The binder covered a patch of the target made of a few strands, the edge of a helix and neighbouring loops, where hydrophobic side chains lay among polar and charged ones. The target was a Bacteroidota protein containing a type I restriction enzyme R protein N-terminal domain, and the binder was a helical minibinder of 68 residues. All structures were modelled, and every binding outcome was a prediction drawn from those models rather than a measurement.

Target sequence: MLALNLPPYPFKISNREGKKFIFDMLRKKYVALTPEEWVRQHFTHLLVEHKGYPQGLLANEVQLNLNGTKKRCDTVLYNRDLSAKMIVEYKAPNVEITQAVFDQITRYNMVLKVDYLIVTNGINHYCCHIDYITHSYRFLPGIPDYVEL

Starting binder: GLSEQSKREIKKIVLEEVGITEGEADELVSLFDKAIDNKDAIENLVQAAYVVWPKESADKIVEILKRN

Here is the predicted structure of the unmutated complex.
């Protein structure tokens, strides 16, 4: 298991025919354990258990429909009025998140009108607030607590 | 768009069962009204409802939407 810059959690892991699966509390099922999934599971537990995000407002692997095309979002935080407030995008730990990569991901997610975007590989976490008047964003000093949103 | 009856039914459900303000309920009804004739938009809203709302409340809304 890769060492991440995220709090440890005693995940439910099962083995089936030599493959590992991890329990996803949001999807309420076991899913294939990949390096990216390892990051996703750690980060979603950080949000719920350390940052105060309501579990009932979070969803993993959400497919949104945009102008006849489909976009899969890794994690979505919803507002209670059904609008999307934040998106989190994951990379495997060995994938570097460059400024160019971050700009590309931000541009792709601006069409969803979320207030916040996080991109993380489990080692480095980049958090921004998006301003749709100026079509720009500013980095936050860290992963925000839910009450700060 | 949604019939006036469907708008009233949706508003009643969200006010009584979901716990949002009347202003938020009006905006939400408007979102459904604008989305009903756009398959992509309505699917996104329904998906969000099943995440955020009690299942029974989301089921009631889906039944209303089917009538439109």
């Amino acid at each position: 298991m890769l060492a991440l810059n995220l709090p440890p959690y005693p995940f439910k892991i099962s083995n089936r025919e030599g493959k590992k699966f991890i329990f996803d509390m949001l999807r309420k099922k076991y899913v294939a354990l990949t390096p990216e999934e390892w990051v996703r599971q750690h980060f979603t537990h950080l949000l719920v258990e350390h940052k105060g995000y309501p579990q009932g407002l979070l969803a993993n692997e959400v497919q949104l429909n945009l102008n006849g095309t489909k976009k899969r979002c890794d994690t979505v935080l919803y507002n209670r009025d059904l609008s999307a407030k934040m998106i989190v995008e994951y990379k495997a730990p060995n994938v570097e998140i460059t400024q160019a990569v971050f700009d590309q991901i931000t541009r792709y997610n601006m069409v969803l009108k979320v207030d916040y975007l996080i991109v993380t590989n489990g080692i480095n976490h980049y958090c921004c607030h998006i301003d749709y008047i100026t079509h720009s964003y500013r980095f936050l000093p860290g992963i925000p607590d839910y009450v700060e949103l | 768009g949604l019939s006036e009856q469907s708008k009233r039914e949706i508003k009643k459900i969200v006010l009584e069962e979901v716990g949002i303000t009347e202003g938020e309920a009006d905006e939400l009804v408007s979102l459904f009204d604008k989305a009903i004739d756009n398959k992509d938009a309505i699917e996104n809203l329904v998906q969000a409802a099943y995440v955020v709302w009690p299942k029974e409340s989301a089921d009631k809304i889906v039944e209303i939407l089917k009538r439109n």

At the start, binder helix 3 made most of the contacts. Its Asp40, Glu43, Asn44 and Gln47 formed hydrogen bonds along the target stretch from Gln63 to Gly68. Its Ala48, Ala49, Val51 and Val52 lay against target Leu57, Ala59, Tyr78 and Leu82. Binder helix 2 ran beside target Asp81 and Leu82. Each variant was made by mutating the best design so far.

Under Phe32Tyr/Ala49Gly, the predicted affinity moved downward. Both binder residues had rested against target Leu82, and both replacements only grazed it. The added hydroxyl or the missing methyl may have loosened the hydrophobic cover over that leucine, but their effects were not separated.

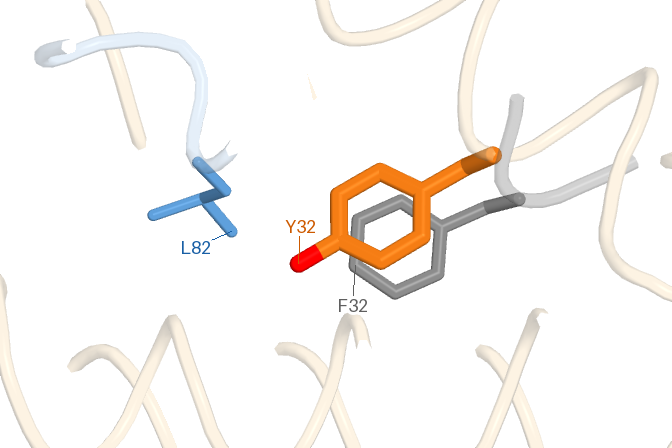
Phe32Tyr beside target Leu82, with the old side chain gray, the new one orange and the target blue. These views use one predicted model apiece and draw its polar contacts as dashes; some don't hold up in repeat predictions, and the text doesn't count them.

The predicted outcome for Phe32Val/Val51Leu was a wash. Binder Leu51 kept the contacts with target Ala59 and Tyr78, while positions 32 and 49 lost theirs with target Leu82. A new hydrogen bond from binder Trp53 to the backbone of target Arg80 may have offset that loss. The starting design was kept.

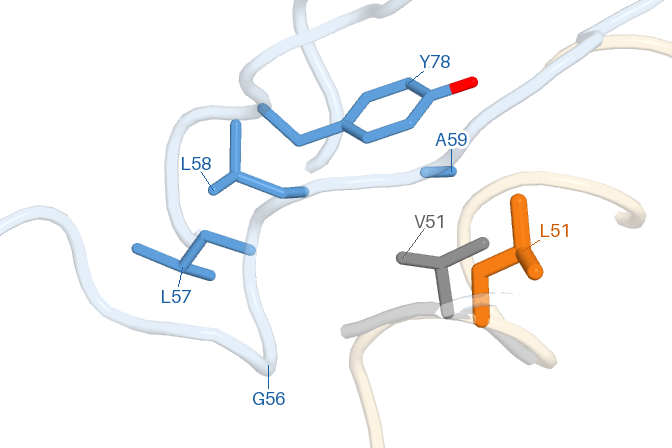
Val51Leu near target Leu57, Ala59 and Tyr78.

Ala48Val/Val52Ile seemed to diminish the modelled affinity greatly. Binder Ala48 and Val52 had both touched target Tyr78 and Leu82, with Val52 also reaching target Leu57. The variant could not be placed reliably, so its contacts were unknown. Enlarging two residues a helical turn apart may have crowded the surface they shared.

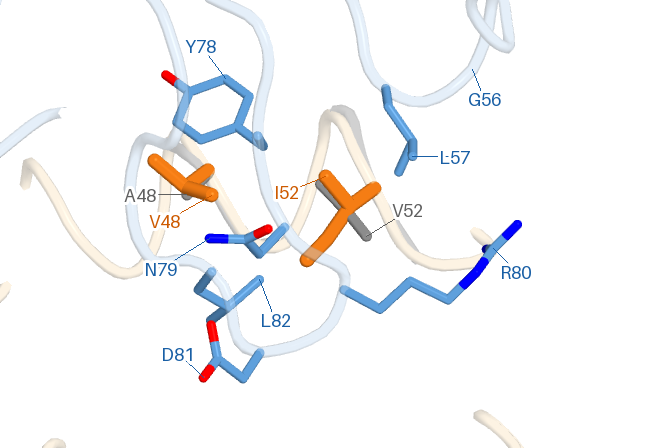
Ala48Val/Val52Ile laid onto the earlier design's pose, near target Leu57, Tyr78 and Leu82.

For Val52Phe, the computed change in binding was a large decrease, and no dependable binding mode emerged. As a single mutation, it tied the loss to binder position 52. The space among target Leu57, Tyr78 and Leu82 probably suited a compact valine and could not take an aromatic ring.

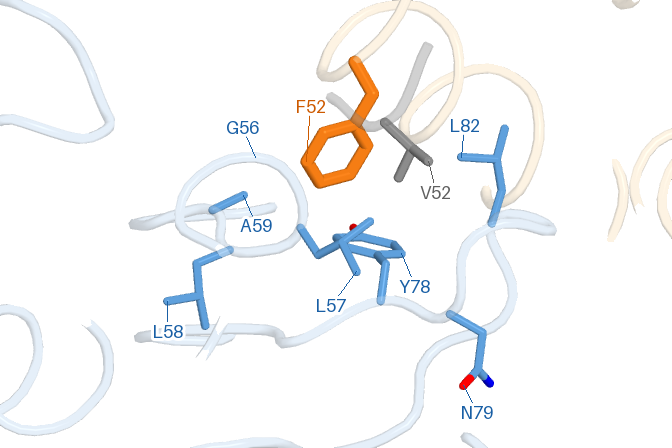
Val52Phe among target Leu57, Ala59, Tyr78 and Leu82.

After Asp40Tyr/Val52Leu, the binder was expected to lose much of its affinity. Binder Asp40 had touched target Asn65 and hydrogen-bonded to the backbone of target Gly68, but the variant's placement was uncertain. Leucine kept position 52 hydrophobic, so any harm there more likely came from shape than polarity.

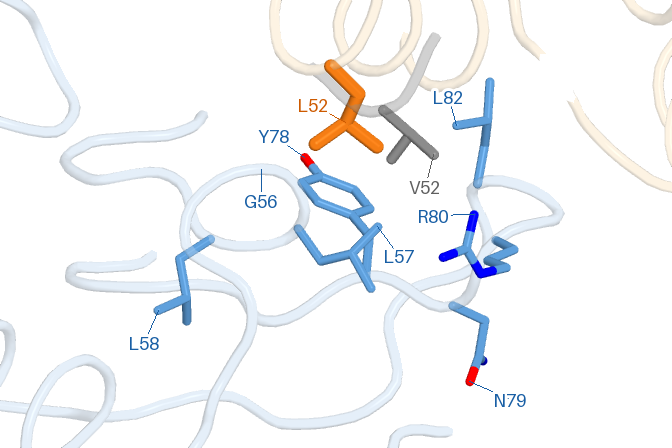
Val52Leu near target Leu57, Tyr78 and Leu82.

In predicted binding, the Asp40Asn/Asn44Leu variant was impaired. Binder Asn44 had hydrogen-bonded to both the backbone and side chain of target Asn65, which a leucine side chain could not do. Leu44 instead leaned on target Gln63, Asn65 and Lys70, and binder Asn40 also shifted to that lysine. Binder Glu43 lost its bond to target Asn65, and binder Val52 left target Leu82, suggesting that the polar contacts helped position the whole helix.

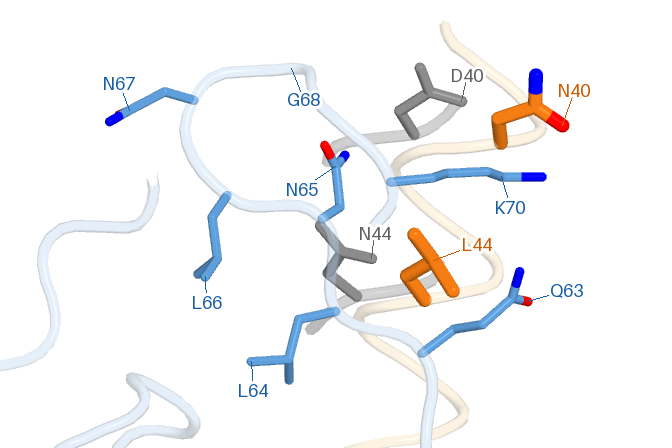
Asp40Asn/Asn44Leu along target Gln63, Asn65, Gly68 and Lys70.

Under Gln47Tyr/Val52Tyr, the predicted affinity fell steeply, and the models gave no trustworthy complex. The first mutation removed an amide that had bonded to the backbone of target Gln63. The second again put a ring at binder position 52, which may have been enough to cause the loss.

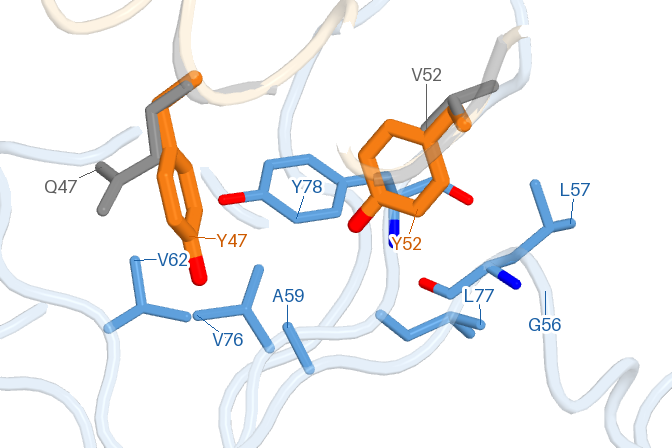
Gln47Tyr/Val52Tyr laid onto the earlier design's pose, near target Leu57, Val62 and Tyr78.

The computed outcome for Glu4Lys was neither gain nor loss. This position in binder helix 1 had no lasting target contact with either charge, which likely explained the indifference. The mutation was not carried forward.

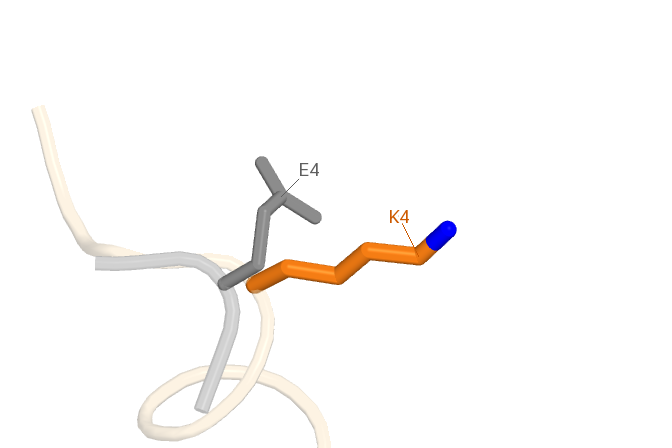
Glu4Lys, with no target residue close enough to be drawn.

Asp40Thr/Asn44Gln appeared to diminish the predicted affinity, and left the binder's position unresolved. Glutamine kept the amide of binder Asn44 but held it one carbon farther out, perhaps spoiling the geometry against target Asn65. Threonine at binder position 40 could also have contributed.

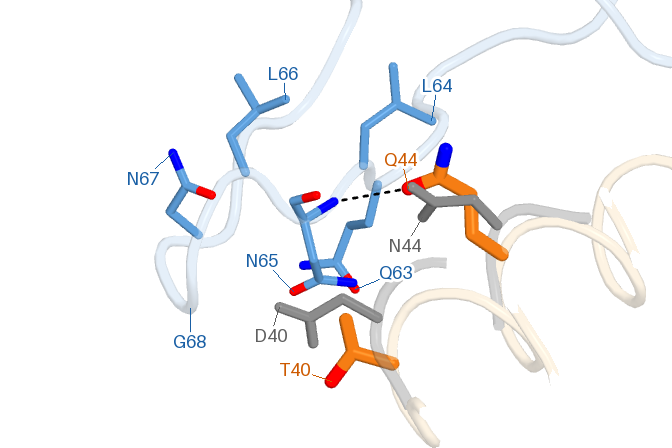
Asp40Thr/Asn44Gln beside target Leu64, Asn65 and Gly68.

For Gln47His/Ala49Tyr, the modelled change in binding was a large decrease. With no reliable structure, the cause could only be inferred. Histidine may have missed the backbone of target Gln63, and tyrosine may have been too bulky where a methyl had met target Leu82.

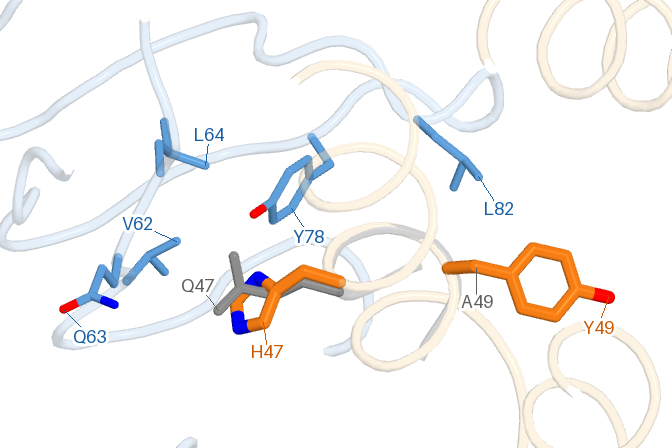
Gln47His/Ala49Tyr near target Gln63, Tyr78 and Leu82.

After Asp40Leu/Ala48Leu, the binder showed a large predicted loss in affinity and no settled placement. The side chain of binder Leu40 could not hydrogen-bond to target Gly68, and binder Leu48 probably needed more room than target Tyr78 and Leu82 allowed.

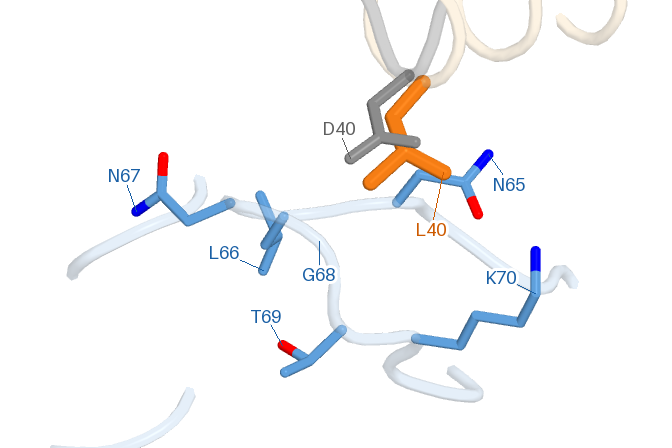
Asp40Leu laid onto the earlier design's pose, near target Asn65, Asn67 and Gly68.

In modelled binding, the Asp40Tyr/Val52Gln variant was impaired. Glutamine brought a polar amide to a position that had faced hydrophobic target side chains, a likely mismatch. The loss was smaller than for Asp40Tyr/Val52Leu, but neither variant gave dependable contacts to explain why.

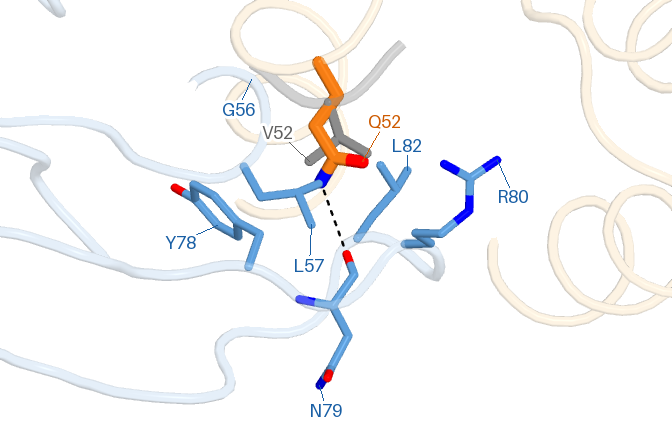
Val52Gln near target Leu57, Tyr78 and Leu82.

Under Asp40Asn, the predicted affinity hardly moved. Binder Asn40 still touched target Asn65, although its bond to target Gly68 disappeared, as did the bond from binder Asn44 to the Asn65 side chain. Those bonds and the negative charge therefore seemed dispensable, which pointed to Asn44Leu as the likelier cause of the Asp40Asn/Asn44Leu loss. The starting design remained the best so far.

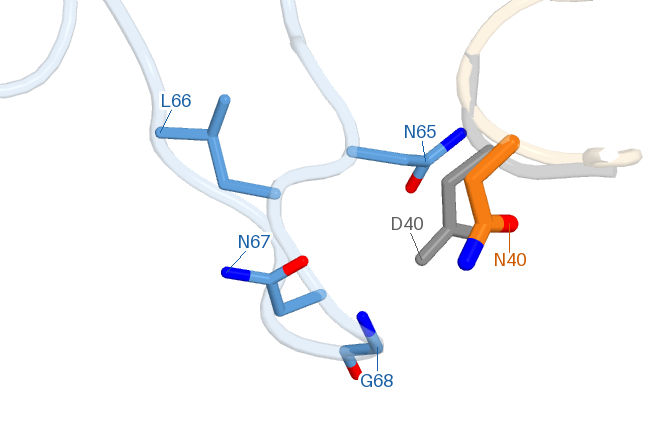
Asp40Asn beside target Asn65, Asn67 and Gly68.

The predicted outcome for Leu31Arg was a gain. From binder helix 2, leucine had only brushed target Asp81. Arginine formed a salt bridge with that aspartate, hydrogen-bonded to its backbone and lay against both it and target Ser83. Binder Trp53 also gained a bond to the backbone of target Arg80. A long, positive side chain apparently complemented the loop's acidic group, and this variant became the best design so far.

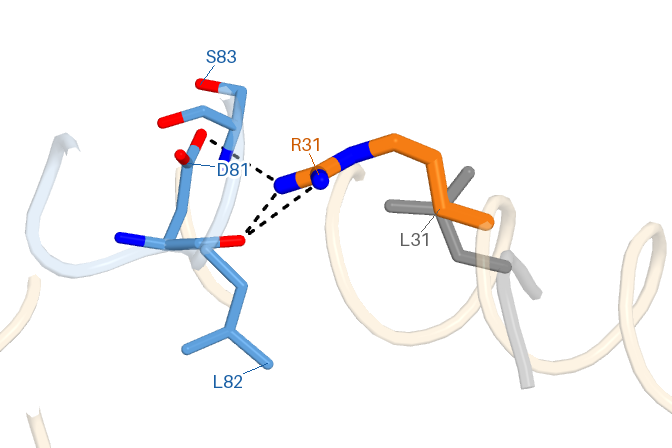
Leu31Arg beside target Asp81, Leu82 and Ser83.

Ile20Thr/Ala48Tyr seemed to diminish the computed affinity sharply, leaving no credible binding mode. Ile20, in a binder loop, had touched target Arg80. Shortening it may have mattered, but a ring at binder position 48 also seemed likely to collide with target Tyr78 and Leu82.

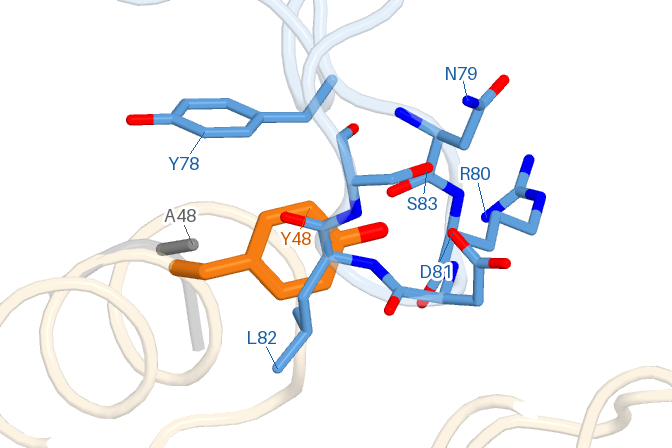
Ala48Tyr laid onto the earlier design's pose, near target Tyr78, Arg80 and Leu82.

For Arg31Leu/Asp40Glu, the predicted change in binding was a large decrease. Restoring leucine removed the salt bridge and hydrogen bond to target Asp81, and binder Glu27 now sat close to that like charge. Binder Glu40 touched target Asn65, Leu66 and Asn67 and bonded to the backbones of Asn67 and Gly68, yet these wider contacts did not compensate. Arg31 and Asp40 were kept.

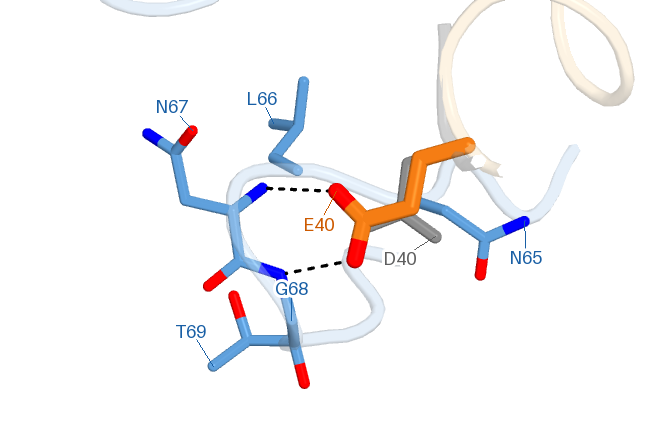
Asp40Glu along target Asn65, Leu66, Asn67 and Gly68.

After Glu43Gln/Ala48Val, the binder showed a large predicted gain in affinity and became the best design so far. The contacts did not explain it. Binder Val48 met target Tyr78 and Leu82 as alanine had, and binder Ile20 reached target Asp81, but Gln43 lost the hydrogen bond to target Asn65 and Arg31 lost its salt bridge. Valine was evidently tolerated at position 48 here, so the Ala48Val/Val52Ile loss probably arose from Ile52 or from the pairing.

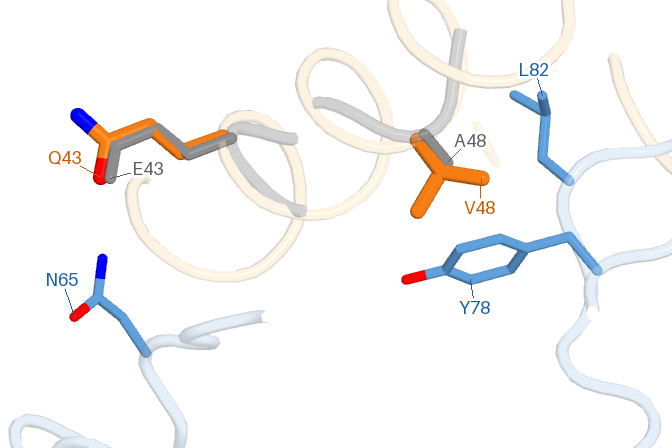
Glu43Gln/Ala48Val near target Asn65, Tyr78 and Leu82.

In predicted binding, the Leu28Ala/Val48Ala variant was improved, and it was carried forward. Binder Ala48 kept the same target partners, while position 28 gave up target Leu82 and stayed on Asp81. Binder Arg31 regained its salt bridge to target Asp81 and its contact with Ser83. Binder Glu27 came against the aspartate as Ile20 left it. The smaller residue at 28 may have let helix 2 settle against the target loop, although neither mutation was tested alone.

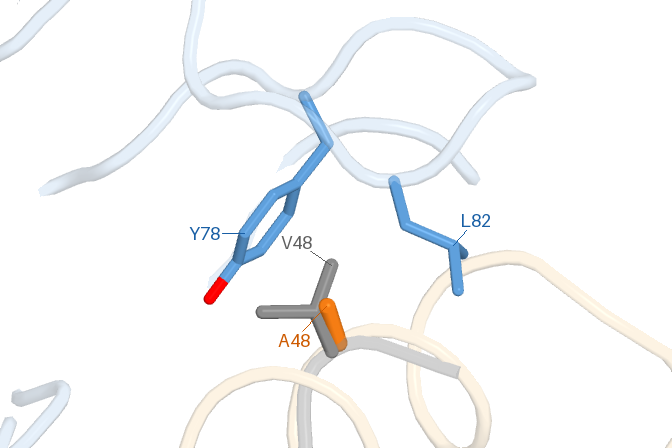
Val48Ala beside target Tyr78 and Leu82.

This last variant was the best overall. It differed from the start by Leu28Ala/Leu31Arg/Glu43Gln and was predicted to bind far better, with a confidently modelled interface in which binder Gln43 hydrogen-bonded to target Asn65.

Final binder: GLSEQSKREIKKIVLEEVGITEGEADEAVSRFDKAIDNKDAIQNLVQAAYVVWPKESADKIVEILKRN

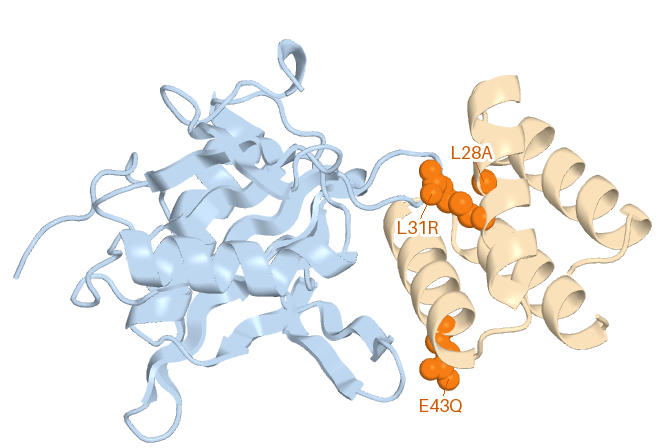
The final complex, with the target pale blue, the binder pale orange and the side chains that differ from the start as orange spheres.

Against this target, the predictions favored compact hydrophobic residues on binder helix 3 facing target Leu57, Ala59, Tyr78 and Leu82: alanine or valine at 48, alanine at 49 and valine at 52, with valine or leucine tolerated at 51. Along target Gln63 to Gly68 they favored polar binder residues, namely Asn44 and Gln47 to bond with the backbone, Gln43 alongside, and aspartate or asparagine at 40. Beside target Asp81 they favored arginine at binder position 31, the only gain traced to a single mutation, accompanied in the best design by a small Ala28. They disfavored every variant that replaced binder Val52, Asn44, Gln47 or Ala49, or put leucine or tyrosine at 48, although most of that evidence came from paired mutations.